# A 64-residue minibinder for a Hyphomicrobiales oxysterol-binding protein

Target sequence, possibly a single domain: MRKLILSLALLGLAAVPATAQSIGGTYTVAGTNFDGSSYGGEATITLTSETTCTIHWETGGSSSDGICMRNDNAFSAGYAMGKEIGLVVYKVEKDGSLHGLWTIAGKDGNGTEVLTPKK

Starting binder: MSKKYDFEKKYKIMKEHVKDFSNEDVKAHAKEYKKFAKKLKDEKYKDIAELMAELFEQVLKERS

Folding the sequences together gives this model.
Amino acid sequence: MRKLILSLALLGLAAVPATAQSIGGTYTVAGTNFDGSSYGGEATITLTSETTCTIHWETGGSSSDGICMRNDNAFSAGYAMGKEIGLVVYKVEKDGSLHGLWTIAGKDGNGTEVLTPKK
Amino acid sequence: MSKKYDFEKKYKIMKEHVKDFSNEDVKAHAKEYKKFAKKLKDEKYKDIAELMAELFEQVLKERS
């Protein structure tokens, strides 16, 4: 009796239809600071709905936490950085990478950031 | 709330950062951050979500 059910369960799990890839997961971070100097680290995007998320960065020996949302290929996040508020917007690329520009409230300037999916 | 100076600086830079976002995308971001703030229980995230909604609404207002 149990033999038939096991076969169907395996096939069902292998077929995951997705028209747009989920952006939840871990990423390698490569960015530039206001002065053009480079920084790196990791980021983790955790989905909270189809269109909303939280995001955690570990970059340059410190951490930041933000809230985020995506509509199509338009992705944005707002995050706390000590007493500062940071803003970032990304474009979601075909390869799943996110290419963004960020700034800090009350400061002049911006940086760049690329998130590359980890396996 | 009383971050008027910060808004003007953030809006200026964010306007450049979101130039490729359609009005539809900007509206969706403002709406979802309002919903996000309403559903979240953590006060810190609720405050940030409200701020994000205000920024995207400001972007729409300036485009109109």

The site lies mostly on target strands, where nonpolar I67, M69, L87 and V89 accompany polar N71 and S76. All three binder helices touch it. Every structure and outcome here is a model's prediction, unverified by experiment.

## 1. Positions 10 and 18

Problem: Should I expect K to L at position 10 and V to A at position 18 to leave binding intact, or change it?

Solution: Expect a change for the better. In helix 1, L10 keeps lysine's contact with target A105 and adds target L87, plausibly a better nonpolar match. A18 mostly releases target V89. Neither substitution is tested alone, and both enter the running best.

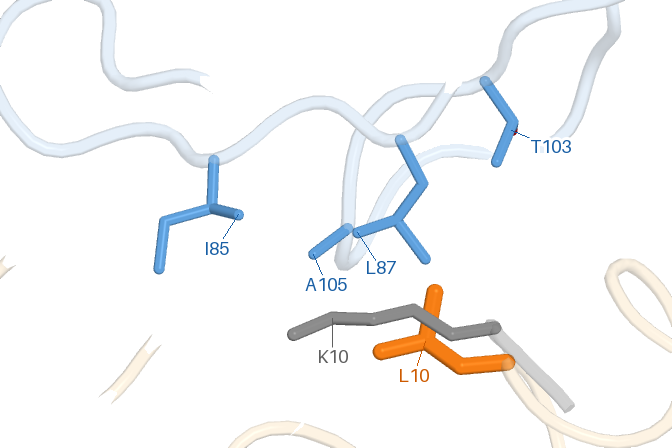
K to L at position 10 near target L87 and A105, with the old side chain gray, the new orange and target residues blue. Each close-up shows one of several predicted models, with close polar atoms joined by dashes; the discussion ignores those that don't recur across predictions.

## 2. Positions 9 and 25

Problem: Categorise K to A at position 9 with D to L at position 25: affinity-enhancing, affinity-reducing, or affinity-neutral?

Solution: Strongly affinity-reducing, the model predicts. A9 loses the salt bridge to target D108. In helix 2, L25 touches target N71 but cannot keep aspartate's hydrogen bond. Either polar loss could matter.

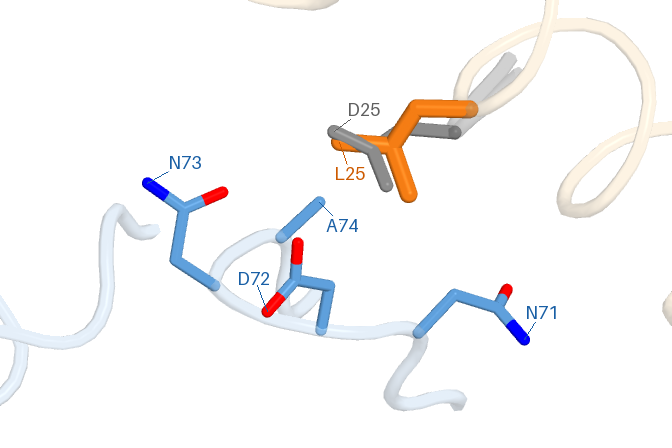
D to L at position 25, near target N71, D72 and A74.

## 3. Positions 32 and 33

Problem: Are E to K at position 32 and Y to N at position 33 likely to harm binding?

Solution: Yes, likely harmful. In helix 2, K32 gains a hydrogen bond to target N71, while the shorter N33 loses target I67 and the hydrogen bonds to target S76. The losses apparently outweigh the gain.

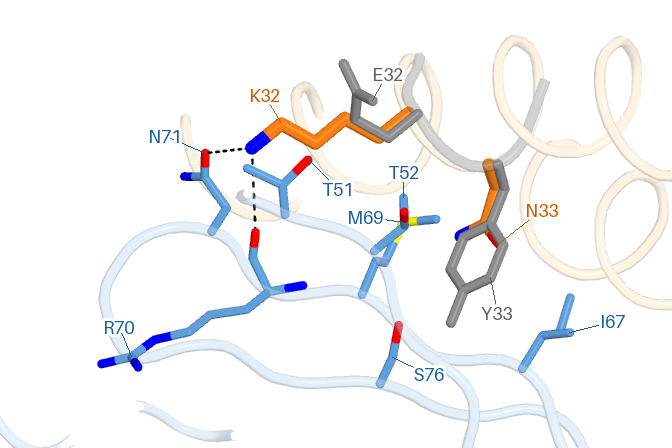
E to K at position 32 and Y to N at position 33, near target M69 and S76.

## 4. Positions 25 and 28

Problem: Do D to Y at position 25 and A to F at position 28 sacrifice binding strength?

Solution: Yes, predicted strength falls sharply. Y25 hydrogen-bonds to target D72 instead of N71, and F28 reaches target T51. Two rings may suit this polar patch poorly despite the added contacts.

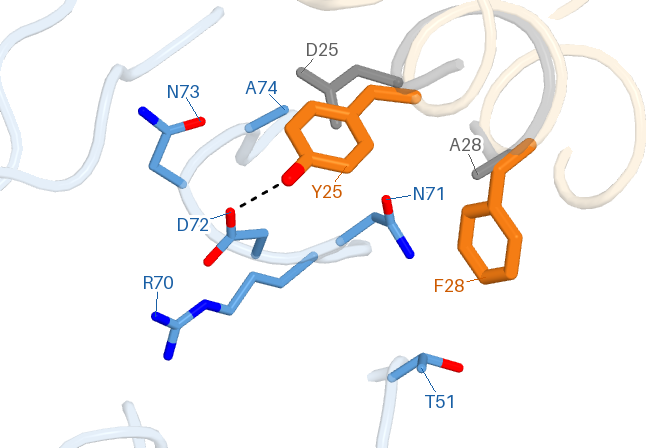
D to Y at position 25 and A to F at position 28, near target T51, N71 and D72.

## 5. Positions 5 and 9

Problem: Should I expect Y to E at position 5 and K to A at position 9 to change binding?

Solution: Expect much weaker binding. Loop residue Y5 lies against target I85 and A105, whereas E5 finds no lasting partner. A9 again loses target D108, so lost packing and charge pairing may both contribute.

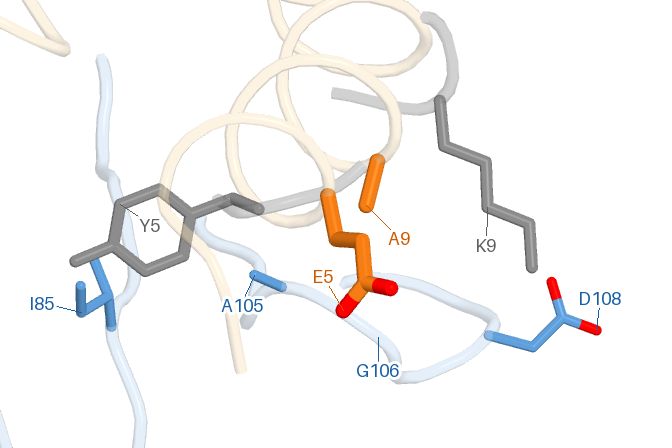
Y to E at position 5 and K to A at position 9, near target I85 and D108.

## 6. Positions 33 and 52

Problem: Is Y to S at position 33 with M to S at position 52 affinity-enhancing, affinity-reducing, or affinity-neutral?

Solution: Predicted to be strongly affinity-reducing. S33 loses target I67 and S76. In helix 3, S52 trades target L87 for a hydrogen bond to target S76. The binder shifts, perhaps because two serines leave space unfilled.

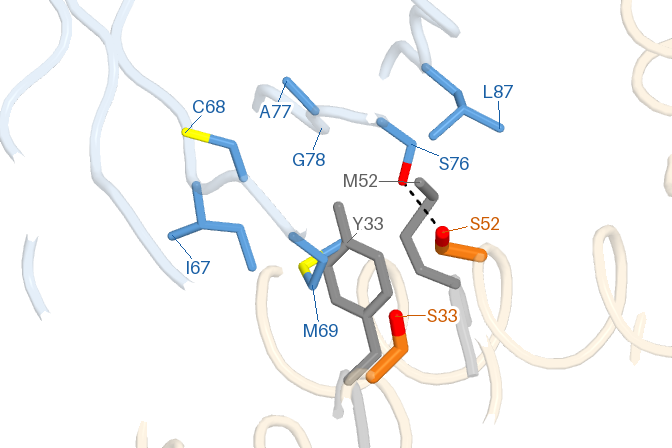
Y to S at position 33 and M to S at position 52, near target I67, S76 and L87.

## 7. Positions 17 and 24

Problem: Are H to V at position 17 and E to F at position 24 likely to harm binding?

Solution: Yes, likely harmful. In helix 1, V17 still touches target V89 and L101 but loses histidine's hydrogen bonds to target N110 and the L101 backbone. Position 24 only grazes target N71 either way. Which substitution is responsible remains unresolved.

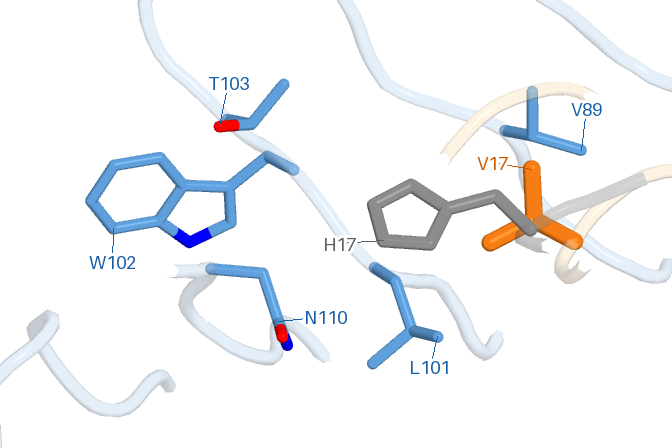
H to V at position 17, near target V89, L101 and N110.

## 8. Positions 18 and 52

Problem: Do A to L at position 18 and M to G at position 52 sacrifice binding strength?

Solution: No, predicted strength is roughly preserved. L18 restores packing against target V89, while G52 nearly loses target L87. These effects may cancel, or both may be small. Neither substitution is kept.

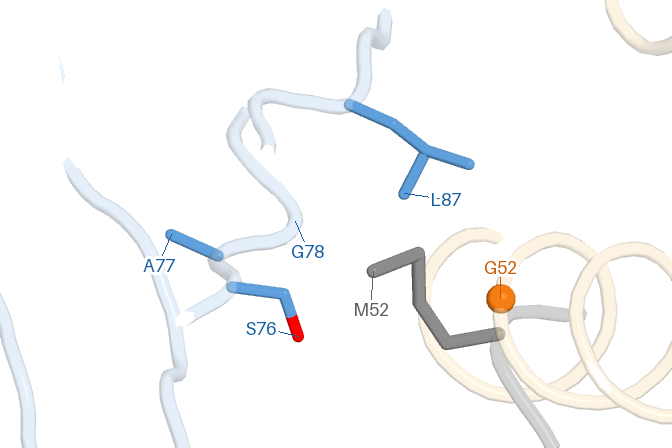
M to G at position 52, near target G78 and L87.

## 9. Positions 10 and 45

Problem: Should I expect L to K at position 10 and Y to L at position 45 to change binding?

Solution: Expect a large change for the worse. Restoring K10 gives up target L87. In helix 3, L45 keeps target I67 but loses target A80 and tyrosine's hydrogen bond to the target D65 backbone. Both substitutions plausibly contribute.

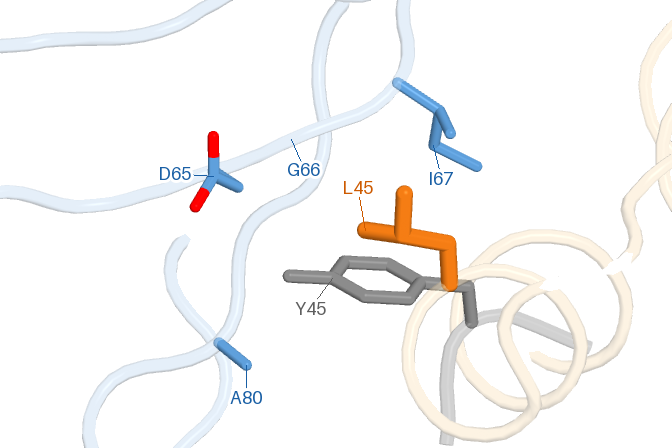
Y to L at position 45, near target D65, I67 and A80.

## 10. Positions 33 and 49

Problem: Is Y to F at position 33 with A to L at position 49 affinity-enhancing, affinity-reducing, or affinity-neutral?

Solution: Strongly affinity-reducing in the model, which cannot place this variant reliably. F33 lacks the hydroxyl that bonds to target S76. Leucine might also crowd helix 3, where A49 skims target I67.

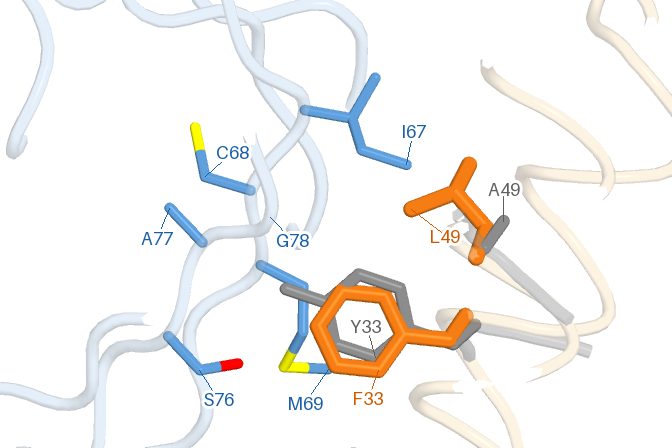
Y to F at position 33 and A to L at position 49, overlaid on the earlier pose near target I67 and S76.

## 11. Positions 28 and 56

Problem: Are A to L at position 28 and F to D at position 56 likely to harm binding?

Solution: Yes, likely very harmful. L28 only brushes target N71. In helix 3, F56 rests on target S76, whereas D56 has no stable contact. Replacing that ring with a charge is plausibly costly.

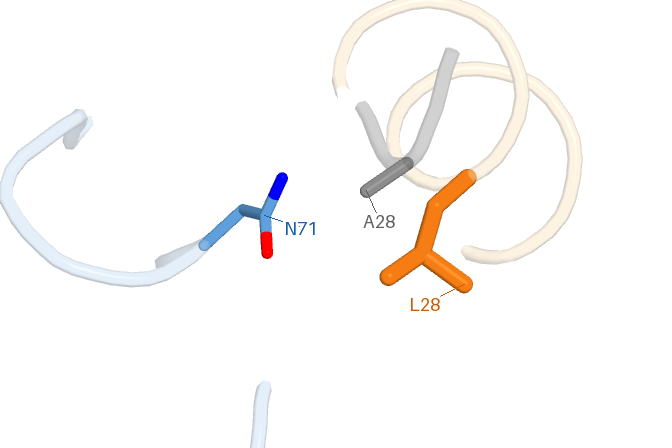
A to L at position 28, near target N71.

## 12. Positions 21 and 49

Problem: Do F to V at position 21 and A to F at position 49 sacrifice binding strength?

Solution: Yes, predicted strength drops greatly, and no dependable binding geometry emerges. Valine may miss the contacts that loop residue F21 makes with target A74 and V89, while F49 may be too bulky beside target I67.

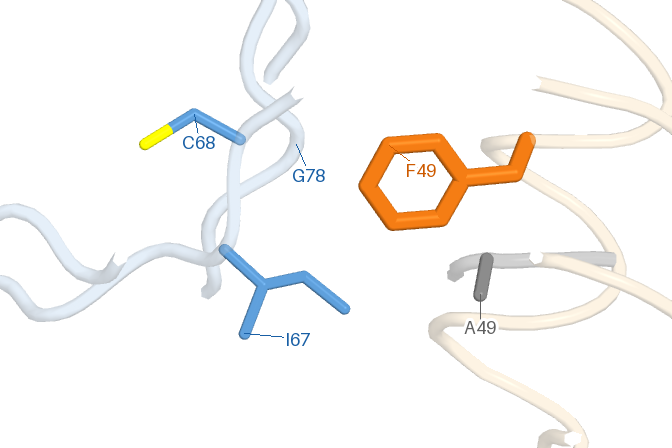
A to F at position 49, near target I67, C68 and G78.

## 13. Positions 17 and 33

Problem: Should I expect H to Y at position 17 and Y to T at position 33 to change binding?

Solution: Expect much weaker binding, with the binder's placement uncertain. T33 is probably too short to reach target S76 as tyrosine does, and Y17 may fit poorly beside target L101.

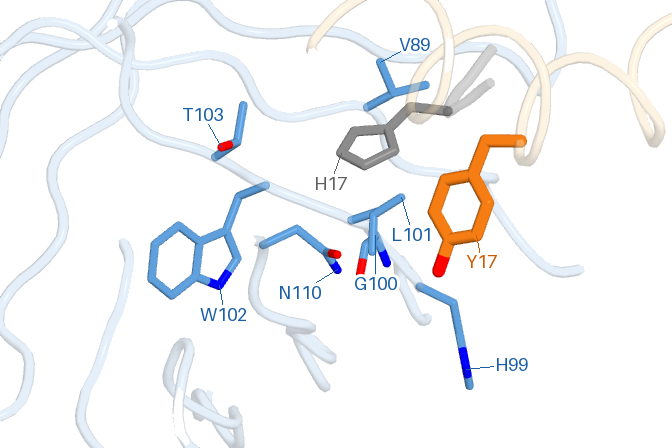
H to Y at position 17, near target L101, W102 and N110.

## 14. Positions 28 and 32

Problem: Is A to E at position 28 with E to N at position 32 affinity-enhancing, affinity-reducing, or affinity-neutral?

Solution: Predicted to be about affinity-neutral. E28 still meets target N71, and N32 still meets target M69, suggesting that both positions tolerate polar replacements. The running best stays unchanged.

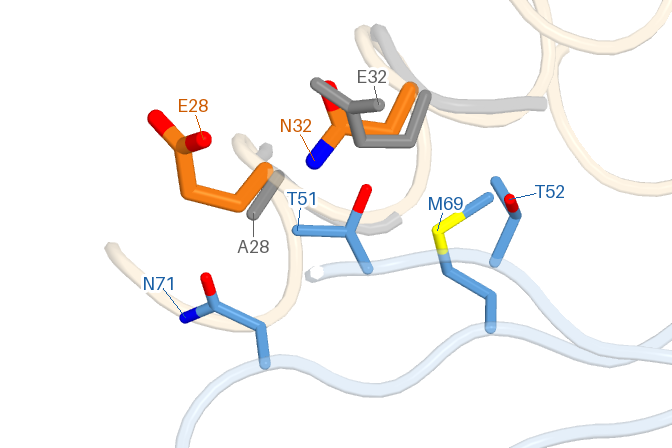
A to E at position 28 and E to N at position 32, near target M69 and N71.

## 15. Positions 28 and 45

Problem: Are A to Y at position 28 and Y to I at position 45 likely to harm binding?

Solution: Yes, likely harmful. Y28 adds a hydrogen bond to target T51, but I45 loses target D65 and A80. As with leucine, an aliphatic side chain seems unable to replace tyrosine's reach and hydroxyl.

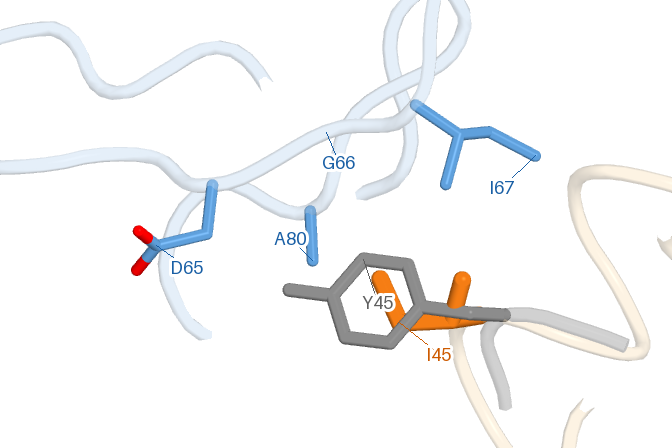
Y to I at position 45, near target D65, I67 and A80.

## 16. Positions 10 and 56

Problem: Do L to V at position 10 and F to N at position 56 sacrifice binding strength?

Solution: Yes, much predicted strength is sacrificed. V10 retains target L87 and A105, while N56 loses target S76. Asparagine is uncharged, so losing the ring, rather than gaining a charge, may explain both variants at position 56.

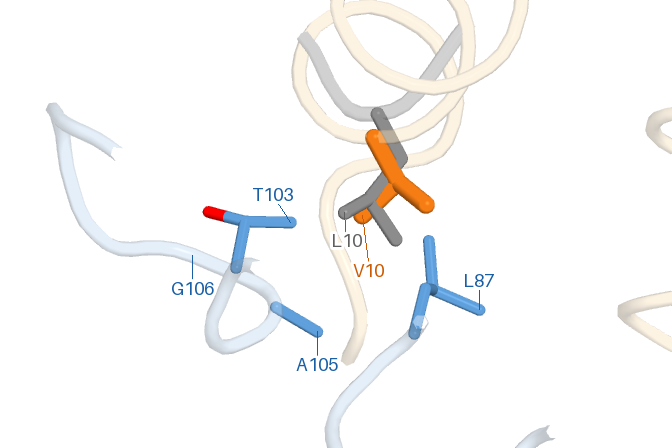
L to V at position 10, near target L87 and A105.

## 17. Positions 17 and 28

Problem: Should I expect H to G at position 17 and A to K at position 28 to change binding?

Solution: Expect a change for the better. G17 surrenders histidine's hydrogen bonds, while binder I13 and E16 gain contact with target N110 and L101, respectively. K28 keeps target N71, and its charge might complement nearby target D72. The contacts do not clearly explain the gain. Both substitutions join the running best.

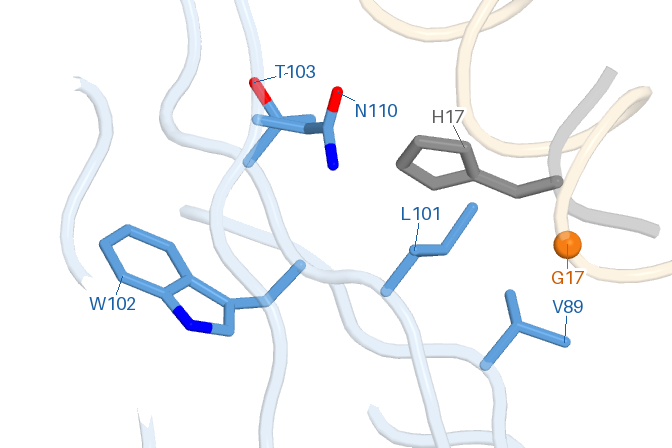
H to G at position 17, near target V89, L101 and N110.

## What the target wants

Variant 17 is the best overall, carrying L10, G17, A18 and K28. It is predicted to bind far better than the starting design, with a confidently modelled interface.

Final binder: MSKKYDFEKLYKIMKEGAKDFSNEDVKKHAKEYKKFAKKLKDEKYKDIAELMAELFEQVLKERS

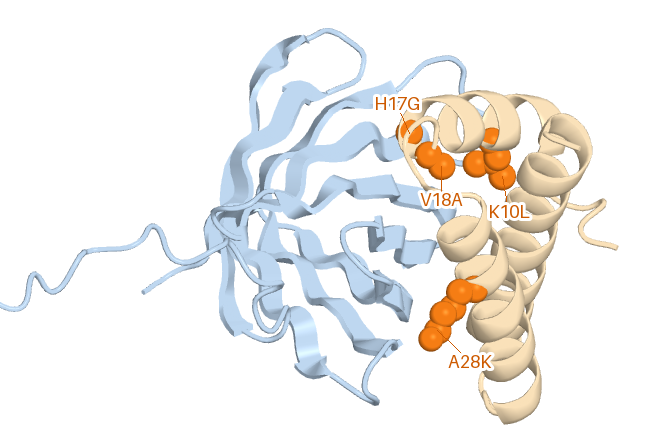
The final complex, with the target pale blue, the binder pale orange and side chains that differ from the start as orange spheres.

Because substitutions come in pairs, lessons about single positions are inferences. The predictions favor tyrosines at binder positions 33 and 45, combining packing with hydrogen bonds to target S76 and D65. They also favor nonpolar packing by binder Y5, L10, F21 and F56, a positive K9 facing target D108, and D25 bonding to target N71. Binder H29, F36 and I48 also line the interface but remain untested.

Binder position 17 can do without its hydrogen bonds, and position 28 accepts either charge. The predictions favor designs that avoid enlarging A49, stripping the hydroxyl from Y33, or replacing the interface rings at positions 21, 33, 45 and 56 with smaller side chains.